# An antibody Fv against Salmonella MsgA, mutant by mutant

The target was MsgA, a virulence protein from Salmonella typhi. The site combined a charged helical turn near the start of the sequence, a central stretch of strand and loop, and a partly hydrophobic helix near the end.

Target sequence: MFVELVYDKRNVEGLPGAREIILNELTKRVHQLFPDAQVKVKPMQANALNSDCTKTEKERLHRMLEEMFEEADMWLVAE

Starting Fv: VH: QVQLVESGGGVVRPGRSLRLSCAASGFTFRKYRMNWVRQAPGKGLEWVAYINAGSGGAYYRDSVKGRFTISRDDSKNTLYLQMNSLRTEDTAVYYCARARNGIGFYGDPEDAKEVWGLGTTVTVSS VL: DIVMTQSPLSLSVTPGEPASISCRSSQSLLDEYGEASLDWYLQKPGHSPQLLIYLASERASGVPDRFSGSGSGTEYTLKISRVEAEDVGVYYCMQTFQRPYTFGQGTKLEIK

This is the structural model for those sequences.
């Protein structure tokens, strides 16, 4: 299973190490659902979720992403 | 429905200050990067500043650095531009604009929408 | 600062004819992934600007498919396959590759 989060890099320009922070948090949460998934992040000027998952797995990923970013104040911060 | 309404424009003399406001509704304001873009009479568009959501910071064009301050109050869904030491070349319509992508909002890229207000006019003249 | 240069600055088109607007940047707008940070806007008379194209070629939501963007590196093109009366206004390219973000000087499109 493959999960790639494309995120708008302009939204995190003032955060040092933003790519690694997002990758680490996404990896933790994806591995709680799919322990063997390969997780990637790609900074662009767009938001997208790319995956080879089933429809049911995609629904679980979307619910996880909503929760993850509702909690962003706790993890999307400078070290 | 997403809406942005600018206010606070007016006529002032050089060296004075104005504070522009942009009232936002219909979306999760705290999740979006917000911009000010201006247009002098009969001229093209000029990016002025933007402020990121969260702790991402604020950024300015060089000609306004140190004079203008972009800020936001997420509890009031309001974007601000404090304009100090105004000059005649600051005369323009000032637009508030919401970035196309919010933090944590994922969907079809074709549905991403950049939203602009109608603008507020600032005239700096003796 | 990245200088954005549009050509032509004014264009008069018969309804139903194609139109093409060029935008040149003073340096490459390609990121490390080969994506171009170039947007196109239309400002209709008396209105706020509206986004037409982002990432050089991606059509914004609600934009008719007669609008298309292309290009790479330092040269970009907006094409309108068949100009309609509602397409009248000023077209701007804008780079978001690096701050300060900069617009081209604009191209005024009129109907003959």
């Amino acid at each position: 299973m493959f999960v790639e989060l494309v995120y708008d890099k302009r939204n995190v320009e003032g955060l040092p190490g933003a790519r690694e922070i997002i990758l680490n948090e996404l990896t933790k949460r994806v591995h709680q659902l799919f322990p063997d998934a390969q997780v990637k992040v790609k900074p662009m000027q767009a938001n997208a979720l790319n995956s080879d998952c089933t429809k049911t797995e995609k629904e679980r990923l979307h619910r996880m992403l909503e929760e993850m970013f509702e909690e962003a104040d706790m993890w999307l911060v400078a070290e | 429905q997403v809406q942005l309404v600018e206010s606070g424009g007016g006529v002032v003399r050089p060296g004075r200050s104005l504070r522009l406001s942009c009232a936002a509704s219909g979306f999760t304001f705290r999740k979006y990067r917000m911009n000010w873009v201006r247009q002098a009479p009969g001229k093209g568009l000029e990016w002025v500043a933007y402020i990121n959501a969260g702790s991402g910071g604020a950024y300015y064009r060089d000609s306004v650095k140190g004079r203008f301050t972009i800020s936001r109050d997420d509890s009031k869904n309001t974007l601000y531009l404090q304009m100090n030491s105004l000059r005649t070349e600051d005369t323009a319509v000032y637009y508030c604009a919401r970035a196309r992508n919010g933090i944590g909002f994922y969907g079809d890229p074709e549905d991403a929408k950049e939203v602009w207000g109608l603008g507020t006019t600032v005239t700096v003249s003796s | 600062d990245i200088v954005m240069t549009q050509s032509p600055l004014s264009l008069s088109v018969t309804p139903g004819e194609p139109a093409s607007i060029s935008c040149r940047s003073s340096q490459s707008l390609l990121d490390e992934y080969g994506e171009a940070s170039l947007d196109w806007y239309l400002q209709k008379p008396g209105h706020s600007p509206q986004l037409l194209i982002y990432l050089a070629s991606e059509r914004a939501s609600g934009v008719p498919d007669r609008f298309s963007g292309s290009g790479s590196g330092t040269e970009y093109t907006l094409k309108i396959s068949r100009v309609e009366a509602e397409d009248v206004g000023v077209y701007y390219c804008m780079q978001t590759f690096q701050r300060p973000y900069t617009f081209g000087q604009g191209t005024k499109l009129e109907i003959k």

No experiment stands behind these structures or binding outcomes; all are computed predictions. Numbering runs sequentially along each chain, without an antibody scheme. Antibody residues are marked heavy or light, and unmarked residues belong to MsgA.

In the starting model, CDR-H3 lay against Asn11, Asn47 and Phe69, the other heavy loops met Arg10 and Glu13, and the light chain covered Lys42 to Gln45. Each mutant was made from, and compared with, the best design so far, called the reference.

## Heavy G102H/G104Y with light L55D/T96Q

The predicted effect of heavy G102H/G104Y with light L55D/T96Q was to reduce binding greatly. Heavy Tyr104 lay against Phe69, Ala72 and Leu76, and heavy His102 kept the backbone hydrogen bond to Asn47. Light Asp55 only grazed Gln45, while light Gln96 abandoned that residue for Arg10. The pose shifted, and heavy Arg100 and Asn101 lost their bonds to Gln45 and Asp8, respectively. Bulk in place of the glycines may have displaced the loop, though no mutation could be blamed alone.

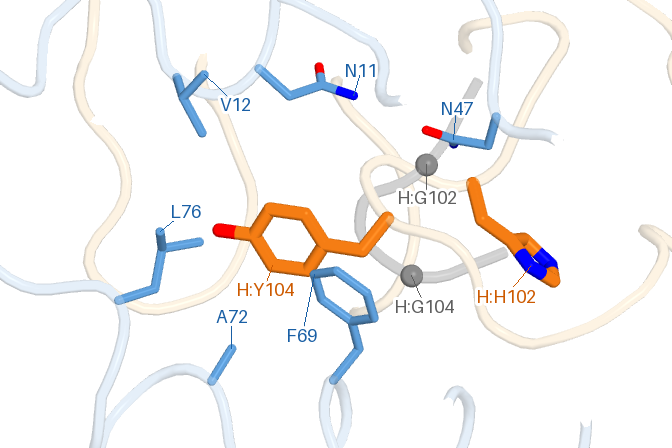
Heavy G102H/G104Y near Asn47, Phe69, Ala72 and Leu76, with old side chains gray, new ones orange and target residues blue. Only one of the repeated predictions is pictured each time, with dashes for its possible hydrogen bonds; the description keeps to bonds found in a majority of the models.

## Heavy R33W

In modelled binding, heavy R33W made the Fv inferior to the reference. The arginine had rested against Arg10, despite their like charges, and hydrogen-bonded to Asn11. Tryptophan kept the packing but lost the bond, and the salt bridge from light Asp31 to Lys9 also went. Removing the repulsion apparently did not make up for these losses.

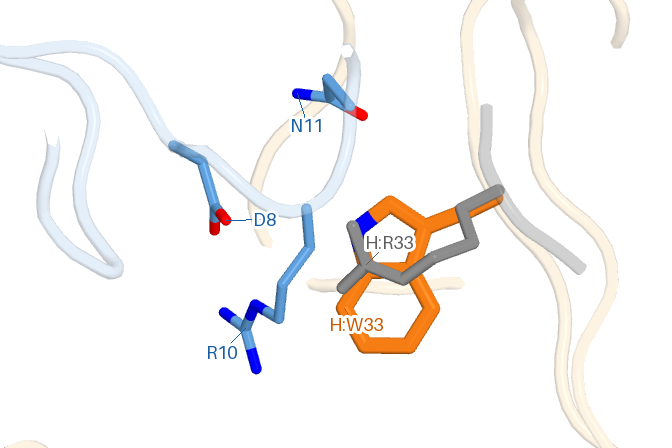
Heavy R33W beside Asp8, Arg10 and Asn11.

## Heavy K31N/Y106T/G107S/P109E

After heavy K31N/Y106T/G107S/P109E, predicted binding was reduced. Heavy Tyr106 had covered Leu5, Asn47, Ala48 and Phe69, and the short threonine held none of them. Heavy Asn31 lost the lysine's bond to the Phe69 backbone, while heavy positions 107 and 109 made no lasting contact before or after. Uncovering the largely hydrophobic patch was a plausible cause, although it was not isolated.

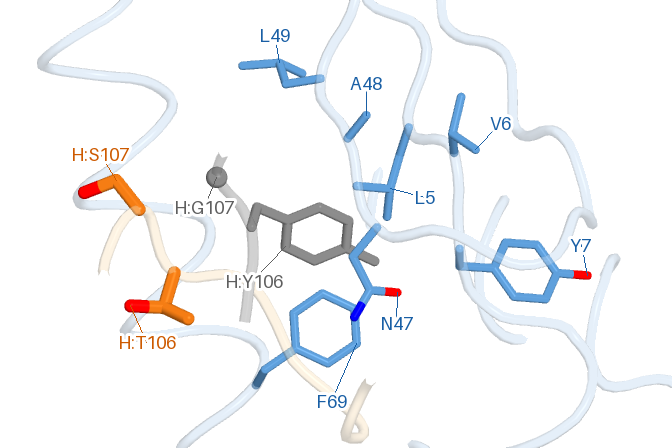
Heavy Y106T/G107S near Leu5, Asn47, Ala48 and Phe69.

## Heavy G54V

What heavy G54V did to predicted binding was improve it, and this mutant became the reference. The glycine had made no persistent contact, whereas valine brushed Asn11 and Leu76. A small hydrophobic group may suit this edge of the site, but such faint contacts hardly explained the gain.

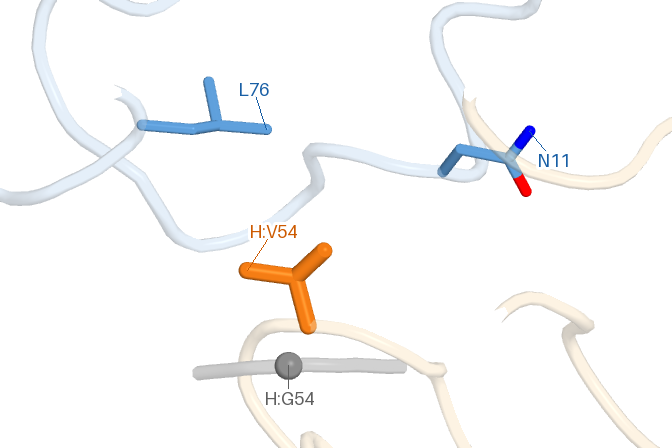
Heavy G54V beside Asn11 and Leu76.

## Light T96Q

In computed binding, light T96Q left the Fv on par with the reference, so it was not kept. Threonine had bonded to Gln45 through both backbone and side chain. Glutamine retained the backbone bond and turned its longer side chain to Arg10, seemingly an even exchange.

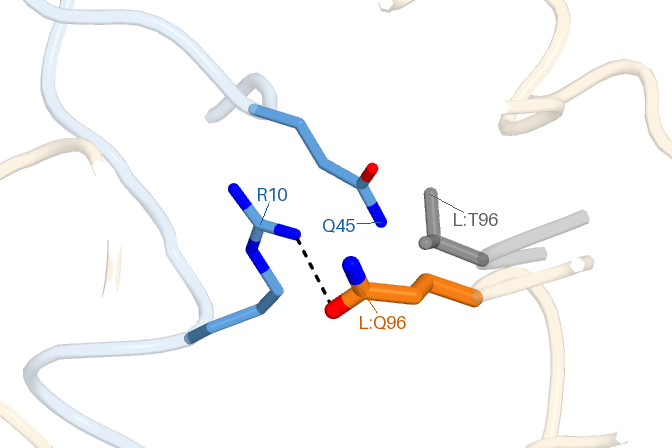
Light T96Q with Arg10 and Gln45.

## Heavy R33N/G107L

Predicted binding after heavy R33N/G107L was sharply reduced. Heavy Asn33 bonded to Asn11 and the Arg10 backbone but gave up the packing against Arg10, while heavy Leu107 settled against His62. Elsewhere, the links from heavy Arg30 to Glu70, heavy Lys31 to Phe69 and heavy Tyr50 to Glu13 broke. These wider losses probably outweighed the new contacts, and either mutation could have caused them.

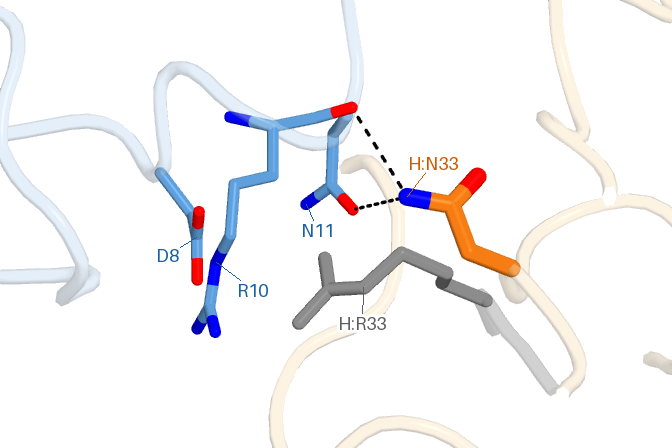
Heavy R33N beside Asp8, Arg10 and Asn11.

## Light T96A

The effect of light T96A was to reduce predicted binding. Alanine kept the backbone bond to Gln45 but had no hydroxyl for the side-chain bond. Since glutamine had found another partner and been tolerated, this position appeared to benefit from a hydrogen-bonding side chain.

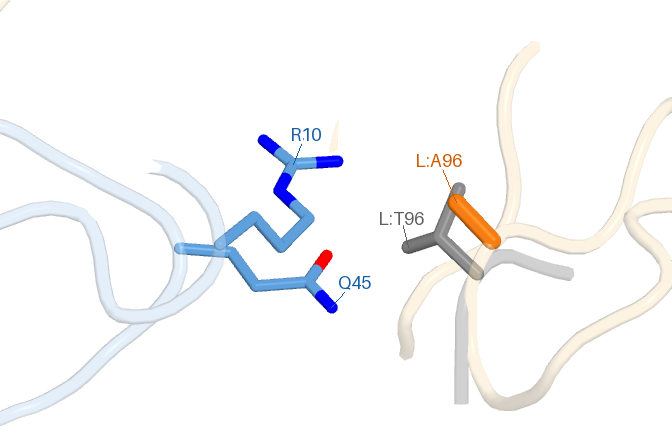
Light T96A with Arg10 and Gln45.

## Heavy A53P/Y106I/G107S/P109E

Heavy A53P/Y106I/G107S/P109E made the Fv slightly inferior to the reference in expected binding. Heavy Ile106 merely grazed Asn47, giving up the tyrosine's broad contact; heavy Ser107 brushed Glu66, and heavy Glu109 stayed clear of the target. Meanwhile, heavy Pro53 gained packing against Asn11, and heavy Val54 against Leu15 and Leu76, which may have cushioned the loss of the ring.

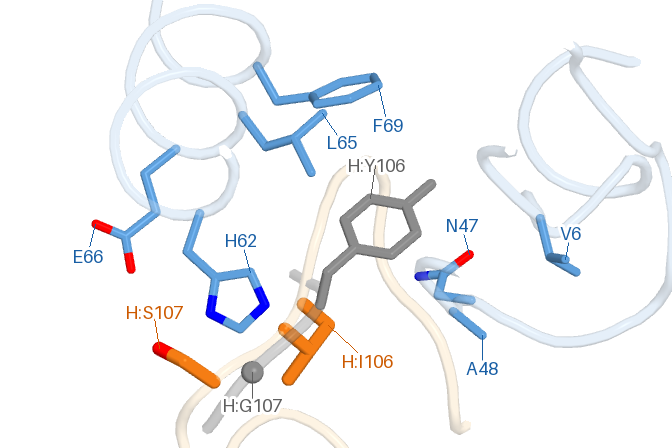
Heavy Y106I/G107S near Asn47, Leu65, Glu66 and Phe69.

## Heavy A53P/I103L/F105G/A112Q

With heavy A53P/I103L/F105G/A112Q, predicted binding improved, and all four mutations were carried forward. Heavy Pro53 again met Asn11, this time with heavy Tyr106 intact. Heavy Leu103 kept the isoleucine's contacts with Asn11 and Phe69 and also reached Leu76. Heavy Gly105 lost the backbone bond that phenylalanine had made to Asn47, a residue heavy Gln112 now skimmed. Fuller nonpolar packing was a reasonable explanation, but the credit belonged to the set.

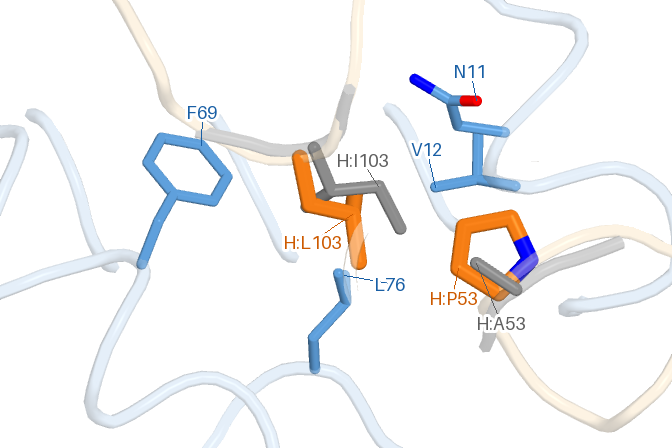
Heavy A53P/I103L among Asn11, Val12, Phe69 and Leu76.

## Heavy G107S with light E35I

Heavy G107S with light E35I did essentially nothing to predicted binding, and the reference stood. Heavy Ser107 rested against His62 and bonded to Glu66, while light Ile35, although hydrophobic, made less contact with Met44 than glutamate had. The effects may have cancelled, or both may have been small.

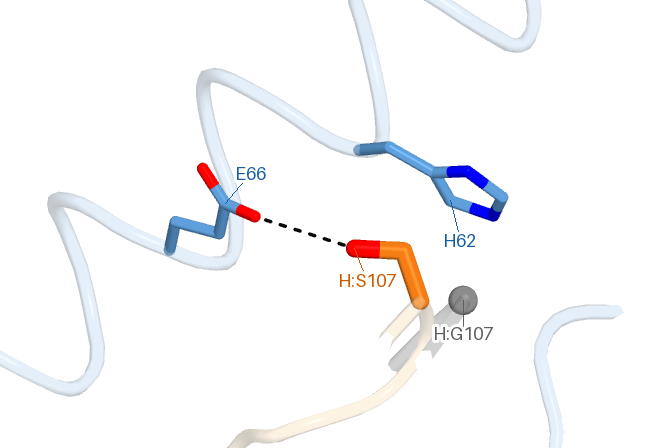
Heavy G107S beside His62 and Glu66.

## Light Y101W

In modelled binding, light Y101W was level with the reference and was not retained. The larger ring lay against Arg10, which tyrosine had scarcely reached, but heavy Val54 came away from Val12 and Leu15. Aromatic rings often pair well with arginine, yet here the contact brought no evident net benefit.

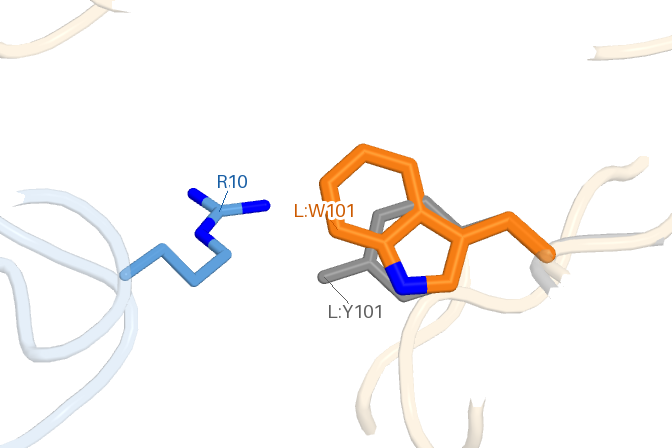
Light Y101W beside Arg10.

## Heavy Y106F

Predicted binding after heavy Y106F was about unchanged, and tyrosine stayed. Phenylalanine preserved the packing against Leu5, Asn47, Ala48, Leu65 and Phe69 while losing the hydrogen bonds to Asn47 and the Val6 backbone. This suggested that the ring mattered more than its hydroxyl.

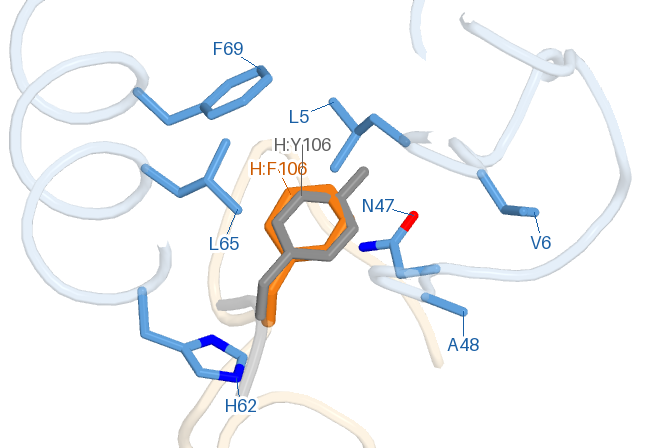
Heavy Y106F among Leu5, Val6, Asn47, Ala48, Leu65 and Phe69.

## Light L55S

Light L55S had practically no effect on computed binding and was left behind. Leucine had only skimmed Gln45 and Ala46, and serine made no lasting contact, as would fit a peripheral position with little to lose.

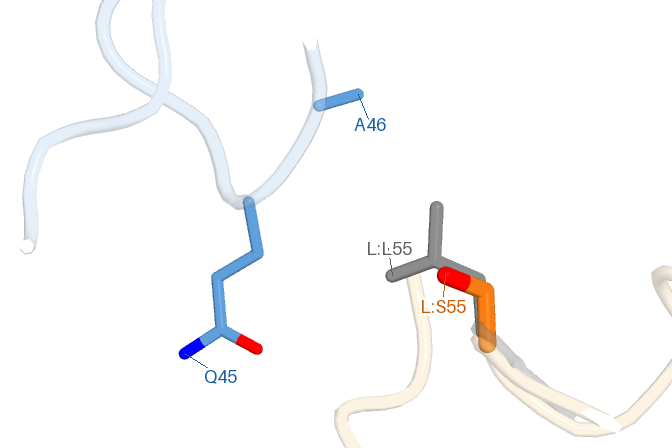
Light L55S near Gln45 and Ala46.

## Heavy P53N/G104M/Y106K with light T96H

Heavy P53N/G104M/Y106K with light T96H gave a poorer predicted binder than the reference. Heavy Lys106 left the hydrophobic patch for His62 and a salt bridge with Glu66. Heavy Met104 lay against Glu66 and Phe69 but lost the glycine's backbone bond to Asn47. Heavy Asn53 replaced packing against Asn11 with a hydrogen bond, and light His96 traded Gln45 for Arg10. The new contacts seemed poor substitutes for those around Gln45 and Asn47, though the individual effects could not be separated.

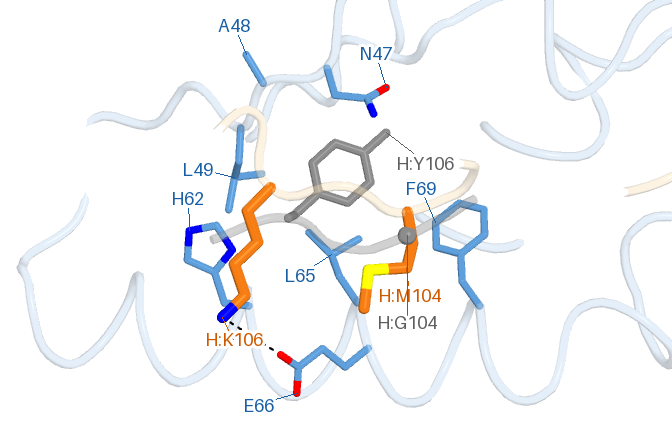
Heavy G104M/Y106K near Asn47, His62, Glu66 and Phe69.

## Heavy K31L/N52Q

After heavy K31L/N52Q, predicted binding was slightly improved, making this the new reference. Heavy Leu31 exchanged the lysine's salt bridge with Glu70 for packing against Phe69. Heavy Gln52 gave up packing against Asn11 but bonded to the backbone of Arg10 as well as that of Glu13. Either the hydrophobic contact or the amide's longer reach could have supplied the small gain.

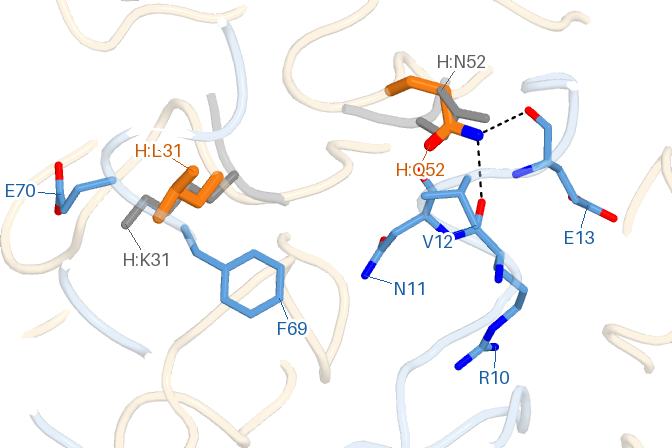
Heavy K31L/N52Q with Arg10, Asn11, Glu13, Phe69 and Glu70.

## Heavy Y106H

Heavy Y106H made essentially no difference to predicted binding, so the reference remained. Histidine kept the packing against Leu5, Asn47 and Ala48 and the bond to the Val6 backbone, but lost Leu65 and Phe69. A smaller aromatic ring apparently covered enough of the patch.

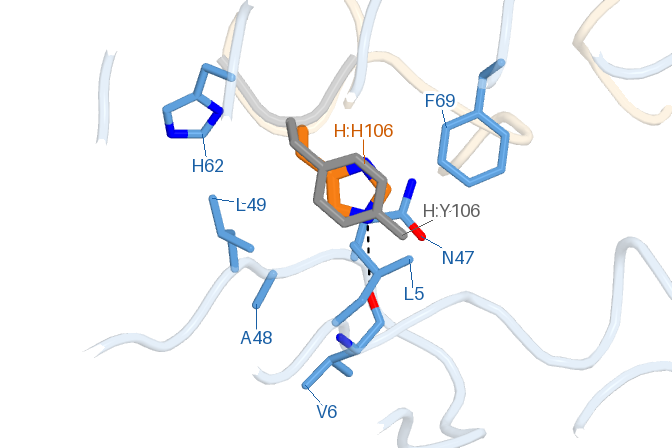
Heavy Y106H among Leu5, Val6, Asn47, Ala48 and Phe69.

## The resulting Fv and what MsgA asks of a binder

The best design carried heavy K31L/N52Q/A53P/G54V/I103L/F105G/A112Q with the starting light chain. It ranked far above the start in predicted binding, and its interface was modelled with confidence.

Final Fv: VH: QVQLVESGGGVVRPGRSLRLSCAASGFTFRLYRMNWVRQAPGKGLEWVAYIQPVSGGAYYRDSVKGRFTISRDDSKNTLYLQMNSLRTEDTAVYYCARARNGLGGYGDPEDQKEVWGLGTTVTVSS VL: DIVMTQSPLSLSVTPGEPASISCRSSQSLLDEYGEASLDWYLQKPGHSPQLLIYLASERASGVPDRFSGSGSGTEYTLKISRVEAEDVGVYYCMQTFQRPYTFGQGTKLEIK

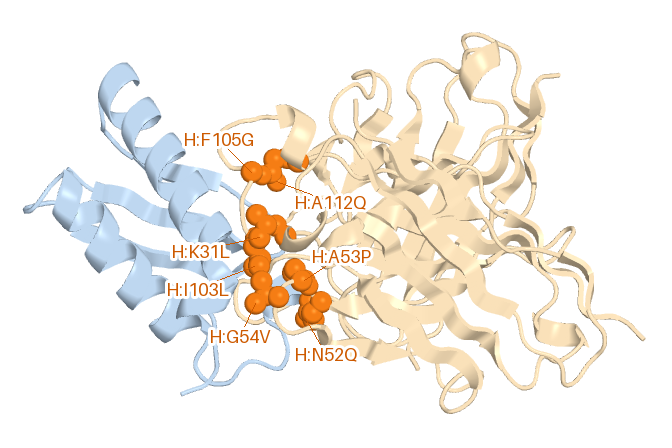
The whole final complex, with MsgA pale blue, the Fv pale orange and side chains that differ from the start as orange spheres.

The predictions favored a CDR-H3 held close to Asn47 by heavy Asn101, which also bonded to Asp8, and by the backbones of heavy Gly102 and Gly104. Beside it they favored an aromatic ring at heavy 106 over Leu5 and Ala48, with tyrosine, phenylalanine and histidine serving about equally. Toward Phe69, Ala72 and Leu76, the preferred designs had aliphatic side chains at heavy 31, 54 and 103, although only heavy Val54 was tested alone.

The polar surface was best met by heavy Arg33 against Arg10 and Asn11, heavy Tyr50 and Gln52 at Glu13, and a hydrogen-bonding side chain at light 96 near Gln45. Salt bridges from light Asp31 and Glu32 to Lys9, light Arg99 to Glu13 and heavy Arg30 to Glu70 were also present, but those positions were never varied.

The predictions argued against tryptophan at heavy 33 and alanine at light 96. On the less direct evidence of combined mutations, they also disfavored asparagine at heavy 33, bulky residues at heavy 102 and 104, and loss of the ring at heavy 106, even where the replacements made new contacts of their own.